# A nanobody against a cystatin domain

A phenylalanine, its ring carried on a β-strand beside leucine and valine side chains, is the landmark of this site on a cystatin domain-containing protein from the IRL clade. The binder is a 118-residue nanobody. None of its versions has been made or assayed, so structures and outcomes alike are computed.

Target sequence: MKFQSIVFLIVVMLASTDKNQAIPPEGGSSNNVSDPHVIDIANFAVTEFNKGNILLLKLKLVKVIKAESQVLVGGFVNNQLTISASQRFNYDIHKYEAVVLEKPSEQFRNLTSFKRVHD

Starting nanobody: QVQLVESGGGLVQAGGSLRLSCVVSGSISNIIMTGWYRQAPGKQRELVAAIFSSGITYYVDSVKGRFTISKDNAKKTVYLQMNSLKPEDTADYFCNLDYQRPRLRSVWGQGTQVTVSS

Folding the sequences together gives this model.
């Protein structure tokens, strides 16, 4: 019924069509990895992941490699990040994919996925 | 094409319960979020509850402790259990699904009316 209006609003933020464009295949918007908000989301993801781990396995954020966001119905924003992070007591750096759900109007934020990626 | 069909609405006395169902049909992949929204006459549609692919749930304050959103992936169905209903819960209730394959899509159901009498 109102799919055209929702799609139009999303297109301005995320992507306009089903065609391959510079916008990520997930239909999200690519964000600047140096953006303070993106870095804050990445730090939140690492902090939340660390809550369930022993000290030696805790991670330290090194950098954000890639950040994408999708504006969802209901005022939610789904953030998909690729980050590099190191364990607290060694120098090995690995890549991780993190997904952080936000509802900015409610200052709601939740880590929904955190996985190591290879390569 | 993805379609949503809501059911379970009706007339109920205050303090009563209803269970809404939202059946999802069509080829679905990569669901991000399913939610229940409501619209009372003369008001804007508002979020009631959402459930994410991770299983995380979100409720607006006015329904916390009374409403429960859940899903059954095998039946492709999302439920809203509404307990301790109040007259101010009277509205059309709509199911919404956000999914991505290959692009972000959003789809709405036709709605089901809930009327709570004093």

Numbering runs sequentially along each chain and follows no antibody scheme. At the start, that phenylalanine, target F76, touches binder M33, L47, A50, F52 and Y58. Nearby, binder Y37 hydrogen-bonds to the backbone of target V73 and G74, and binder D98 to that of V73. Each mutant is built on the incumbent, the best design so far, and compared with it.

## P102D + S106N

Following P102D + S106N, the nanobody is predicted to bind about as strongly as before. Both positions lie in CDR3, and 102 makes no steady contact as either proline or aspartate. Binder N106 rests against target V73, which the shorter serine only grazes. The pose shifts, however, separating binder S54 from target T112 and breaking the backbone hydrogen bond made by binder D98. Gain and loss may cancel, and the starting design stays.

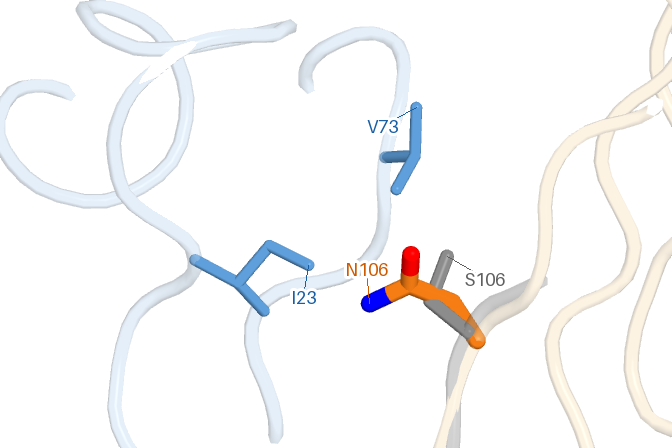
S106N near target I23 and V73, with the old side chain gray, the new one orange and target residues blue. Dashes in these pictures mark polar contacts in a single prediction; the discussion ignores those that don't recur across predictions.

## A50V + D98S

Here A50V + D98S lowers predicted binding. In the incumbent, A50 of CDR2 lies against target F76, and D98 of CDR3 meets target L72 and V73. The mutant has no reliable pose. Valine may crowd the ring, or serine may be too short to stand in for aspartate. Neither is kept.

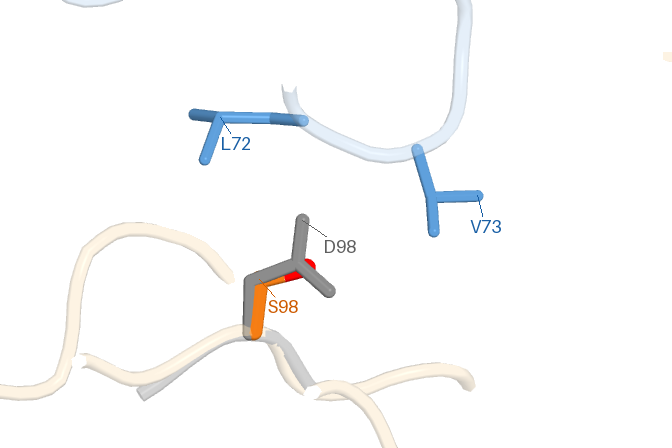
D98S beside target L72 and V73.

## F52L + S54N

With F52L + S54N in place, the modelled binder appears to outbind the incumbent. In CDR2, F52 touches target F76 and L101, whereas L52 leaves F76 and fits against target L101, F108, N110 and T112. Binder N54 keeps serine's contact with T112 and adds hydrogen bonds to target N110 and the backbone of L111.

A smaller hydrophobe and a longer polar side chain plausibly settle the loop against this strand, although their contributions cannot be separated. The pose shifts and binder D98 loses its backbone hydrogen bond, yet this mutant becomes the incumbent.

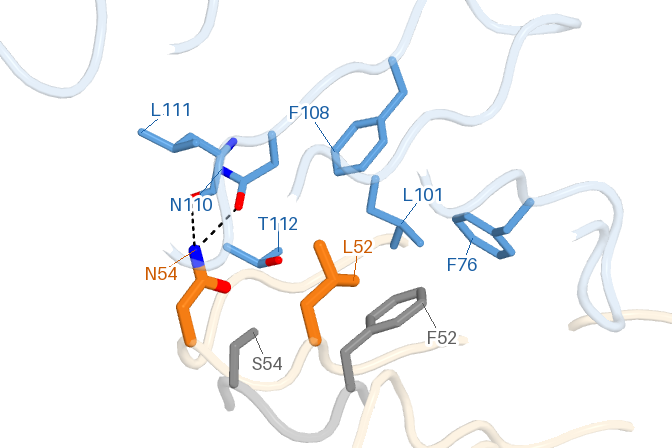
F52L + S54N among target F76, L101, F108, N110, L111 and T112.

## M33L

With M33L applied, predicted binding is enhanced. In the incumbent, M33 of CDR1 contacts only target F76. After a shift in pose, L33 touches both F76 and target L72. Branched and less flexible than methionine, leucine probably fits better between these nonpolar side chains. The replacement is carried forward.

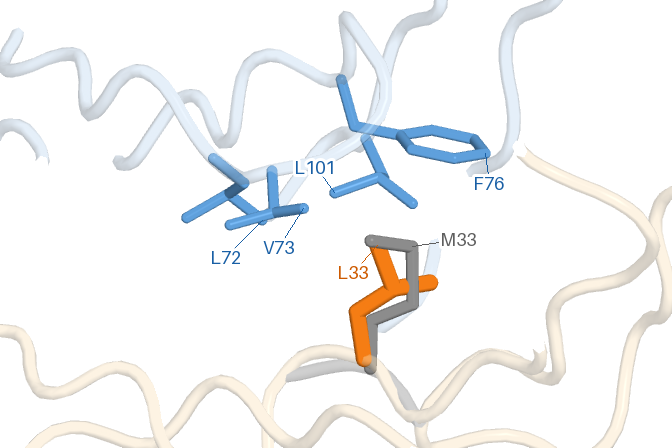
M33L with target L72, V73, F76 and L101.

## I32N

The binder bearing I32N is expected to stick far worse than the incumbent. I32 of CDR1 now rests on target N78, and the mutant yields no dependable pose. Although an asparagine might seem a natural partner for another, the loss suggests that isoleucine's nonpolar bulk or shape supports the contact or the loop itself. I32 stays.

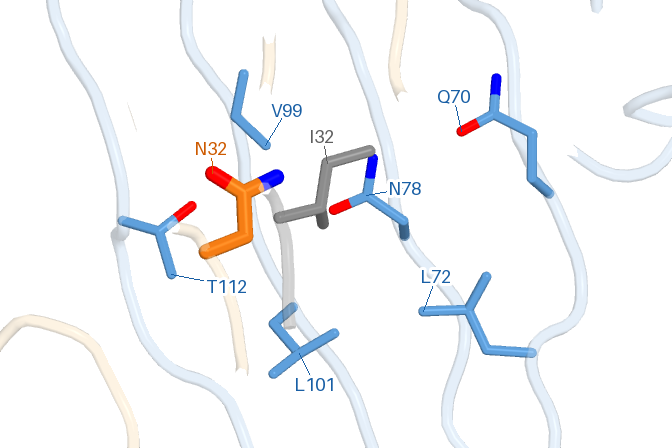
I32N near target Q70, L72 and N78.

## N54L + D98N

Following N54L + D98N, computed binding is much weaker, and no pose can be trusted. Leucine cannot reproduce the side-chain hydrogen bonding of binder N54 at target N110 and L111. D98N also removes a charge from the binder residue lying against target L72. Either could be responsible, and the pair is dropped.

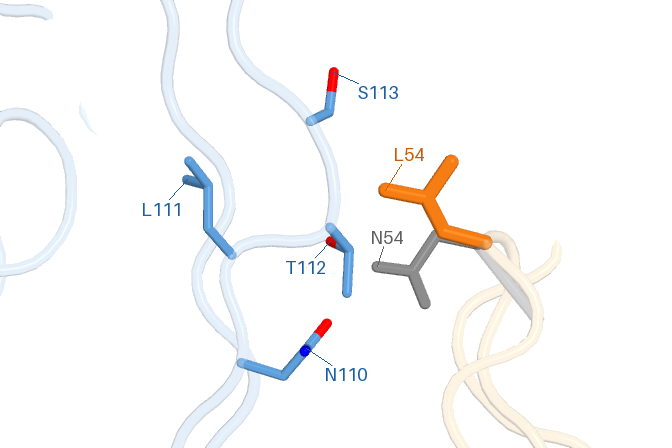
N54L beside target N110, L111 and T112.

## I56V + D98E

Here I56V + D98E raises predicted binding. In CDR2, V56 touches target N110 just as isoleucine does. Binder D98 contacts only target L72, while E98 also reaches V73 and hydrogen-bonds to its backbone. The pose shifts, and binder N96 eases away from V73.

Glutamate's extra methylene offers a plausible explanation, since it lets the carboxylate reach farther, but the smaller valine may contribute too. Both replacements enter the incumbent.

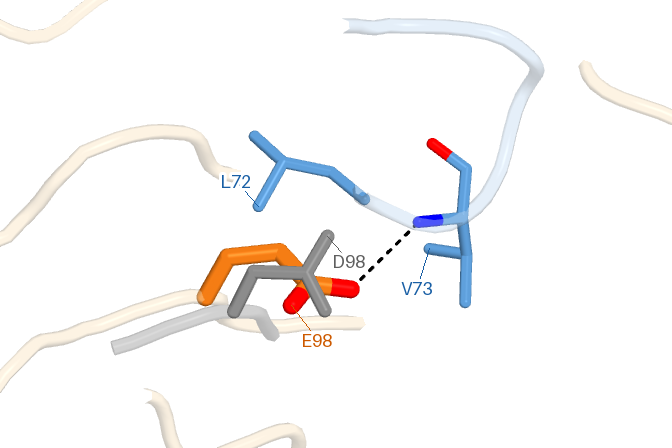
D98E against target L72 and V73.

## L33Q + S53D

With L33Q + S53D in place, the modelled binder appears to underperform the incumbent badly. Glutamine puts a polar amide where binder L33 joins target L72 and F76. Aspartate adds a charge where S53 of CDR2 just brushes target T112. Both groups are costly to strip of water, but without a credible pose the cause remains open. The incumbent stands.

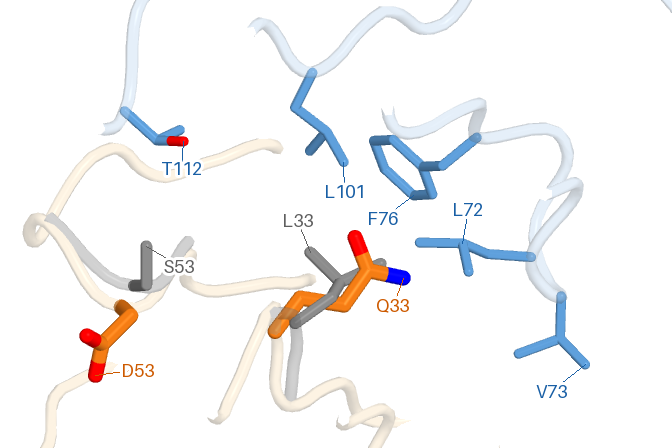
L33Q + S53D with target L72, F76 and T112.

## N54S + V56I

With N54S + V56I applied, binding is predicted to be sharply reduced, and the pose becomes uncertain. Serine probably falls short of the hydrogen bonds that binder N54 makes to target N110 and L111, while isoleucine adds bulk beside N110. Both residues belong to the starting design, so their worth seems to depend on the changes made around them. The reversions are discarded.

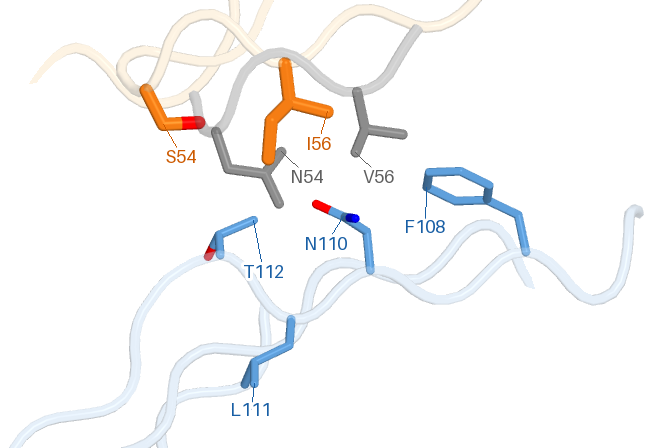
N54S + V56I alongside target F108, N110, L111 and T112.

## V56I + N96Y

The binder bearing V56I + N96Y is computed to stick much worse than the incumbent, with no convincing pose. Binder V56 lies on target N110, and N96 of CDR3 only skims target V73. A tyrosine ring may not fit at 96. V56I again accompanies a large loss, but it is never tested alone. Neither replacement is retained.

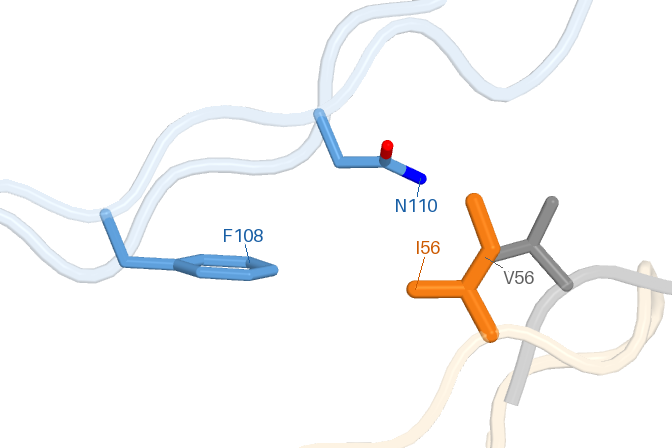
V56I near target F108 and N110.

## L33Y + L104V

Following L33Y + L104V, the nanobody is predicted to bind far more weakly. Locally, the contacts look attractive: binder Y33 keeps target L72 and F76 and hydrogen-bonds to the V73 backbone. In CDR3, V104 keeps leucine's contact with L72 and adds target Q70.

The pose moves, however. Binder I32 gains L72, but binder E98 loses both L72 and its hydrogen bond to V73, and binder L52 leaves target T112. The larger ring may win its hydrogen bond at the expense of the wider fit. The mutant is set aside.

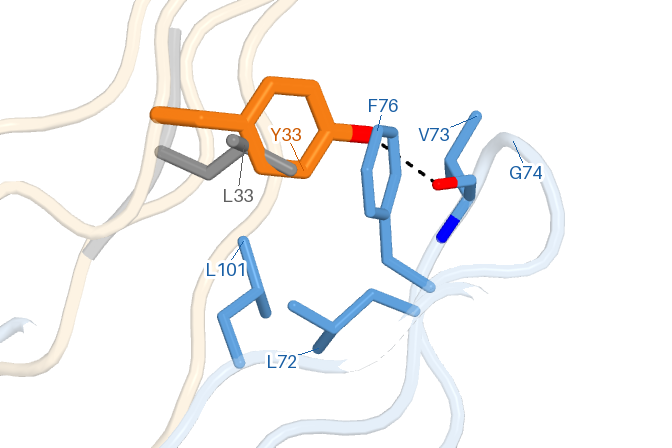
L33Y among target L72, V73, G74 and F76.

## I32L + L33H

Here I32L + L33H lowers predicted binding steeply. In a shifted pose, binder L32 keeps target N78 and adds L72. Binder H33 also touches L72 but no longer meets target F76. The polar imidazole is probably a poor substitute for leucine against that ring, though the change at 32 may share the blame. Both are dropped.

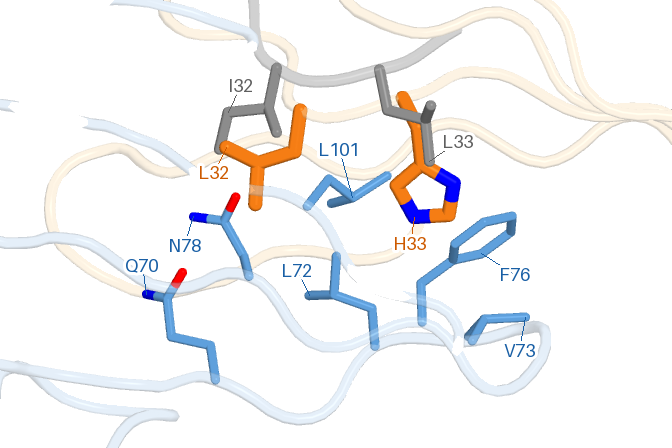
I32L + L33H with target L72, F76 and N78.

## Y58P + E98I

With Y58P + E98I in place, the modelled binder appears to fall far behind the incumbent and finds no secure pose. Y58 of CDR2 spreads over target F76, K103, E106 and F108. Proline cannot cover that surface and may distort the binder's backbone. Isoleucine, in turn, lacks the carboxylate with which binder E98 can bond to the backbone of target V73. The incumbent is unchanged.

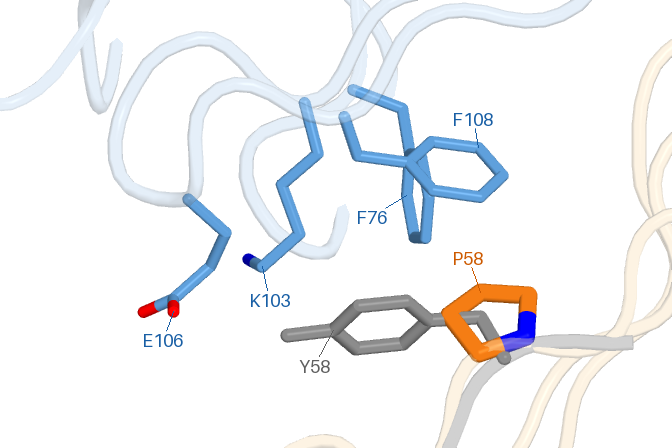
Y58P facing target F76, K103, E106 and F108.

## L33W + V56Q

With L33W + V56Q applied, predicted binding is greatly reduced, and the pose is unresolved. Tryptophan may overfill the space that binder L33 occupies against target L72 and F76. Glutamine places a longer, polar chain where binder V56 meets target N110. Neither is adopted.

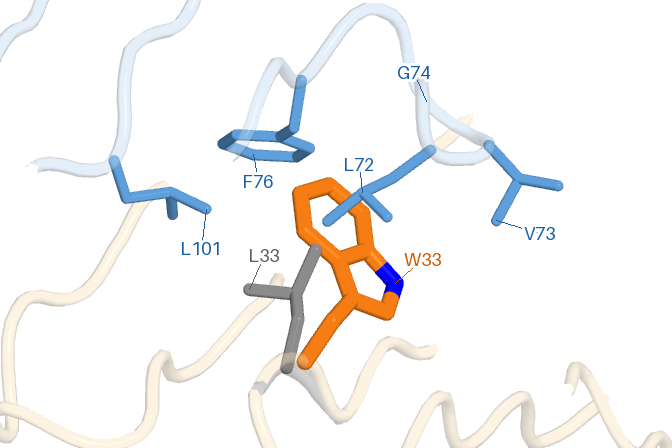
L33W beside target L72, V73 and F76.

## Y58R

The binder bearing Y58R is expected to stick far worse than the incumbent. Arginine could in principle pair with target E106, but no reliable pose emerges. It also brings a positive charge toward target K103 and removes the ring that lies against target F76 and F108. This mixed surface seems to suit a neutral aromatic, and Y58 stays.

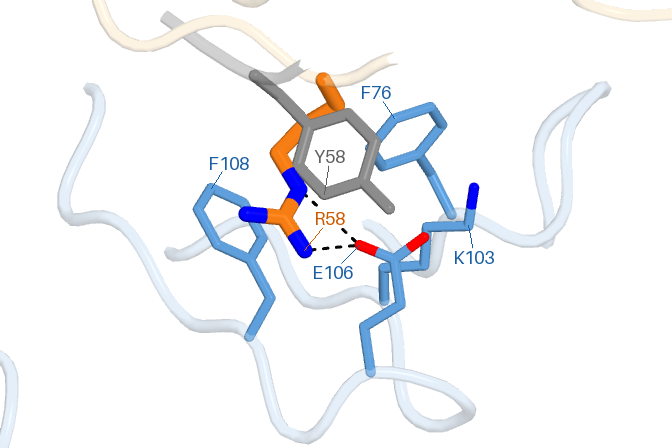
Y58R with target F76, K103, E106 and F108.

## N96G

Following N96G, computed binding is much weaker. Binder N96 has only a glancing contact with target V73, and glycine has no steady one, but the effects spread. The pose shifts, and framework residue Y37 loses its hydrogen bonds to the target backbone at V73 and G74, along with its packing against G74. Binder I32 gains target L72, while binder D61 comes close to the like-charged target E106. N96 may therefore help hold the binder's shape, and it is retained.

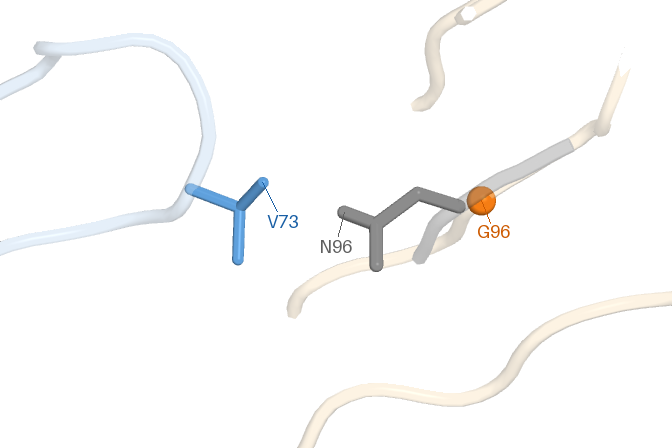
N96G near target V73.

## What the target wants

The best design carries M33L + F52L + S54N + I56V + D98E. It is predicted to bind far better than the start, with a confidently modelled interface.

Final nanobody: QVQLVESGGGLVQAGGSLRLSCVVSGSISNIILTGWYRQAPGKQRELVAAILSNGVTYYVDSVKGRFTISKDNAKKTVYLQMNSLKPEDTADYFCNLEYQRPRLRSVWGQGTQVTVSS

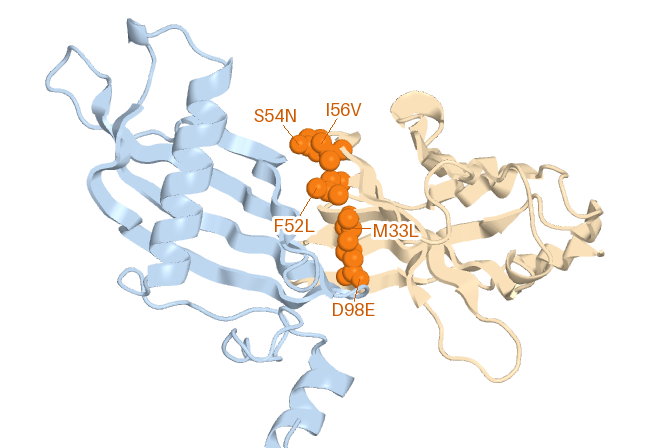
The final complex, with the target pale blue, the binder pale orange and side chains that differ from the start as orange spheres.

Around target L72 and F76, the predictions favor a compact hydrophobic fit: leucine at binder position 33, supported by L47, A50 and L104, with I32 alongside on target N78. They favor tyrosine at 58, spanning the aromatic and charged target residues next to F76.

On the target stretch from F108 to T112, the preferred binder combination is leucine at 52, a hydrogen-bonding asparagine at 54 and a small valine at 56. The backbone at target V73 and G74 takes polar partners, binder Y37 and E98, while binder W108 lies against V73 and binder Q100 hydrogen-bonds to target Q80.

The predictions argue most directly against asparagine at 32, arginine at 58 and glycine at 96, each tested alone. Polar or aromatic residues at 33, and departures from N54, V56 or E98, also look unfavorable, though that evidence comes from paired replacements. A new contact is best judged by what happens to the rest of the interface.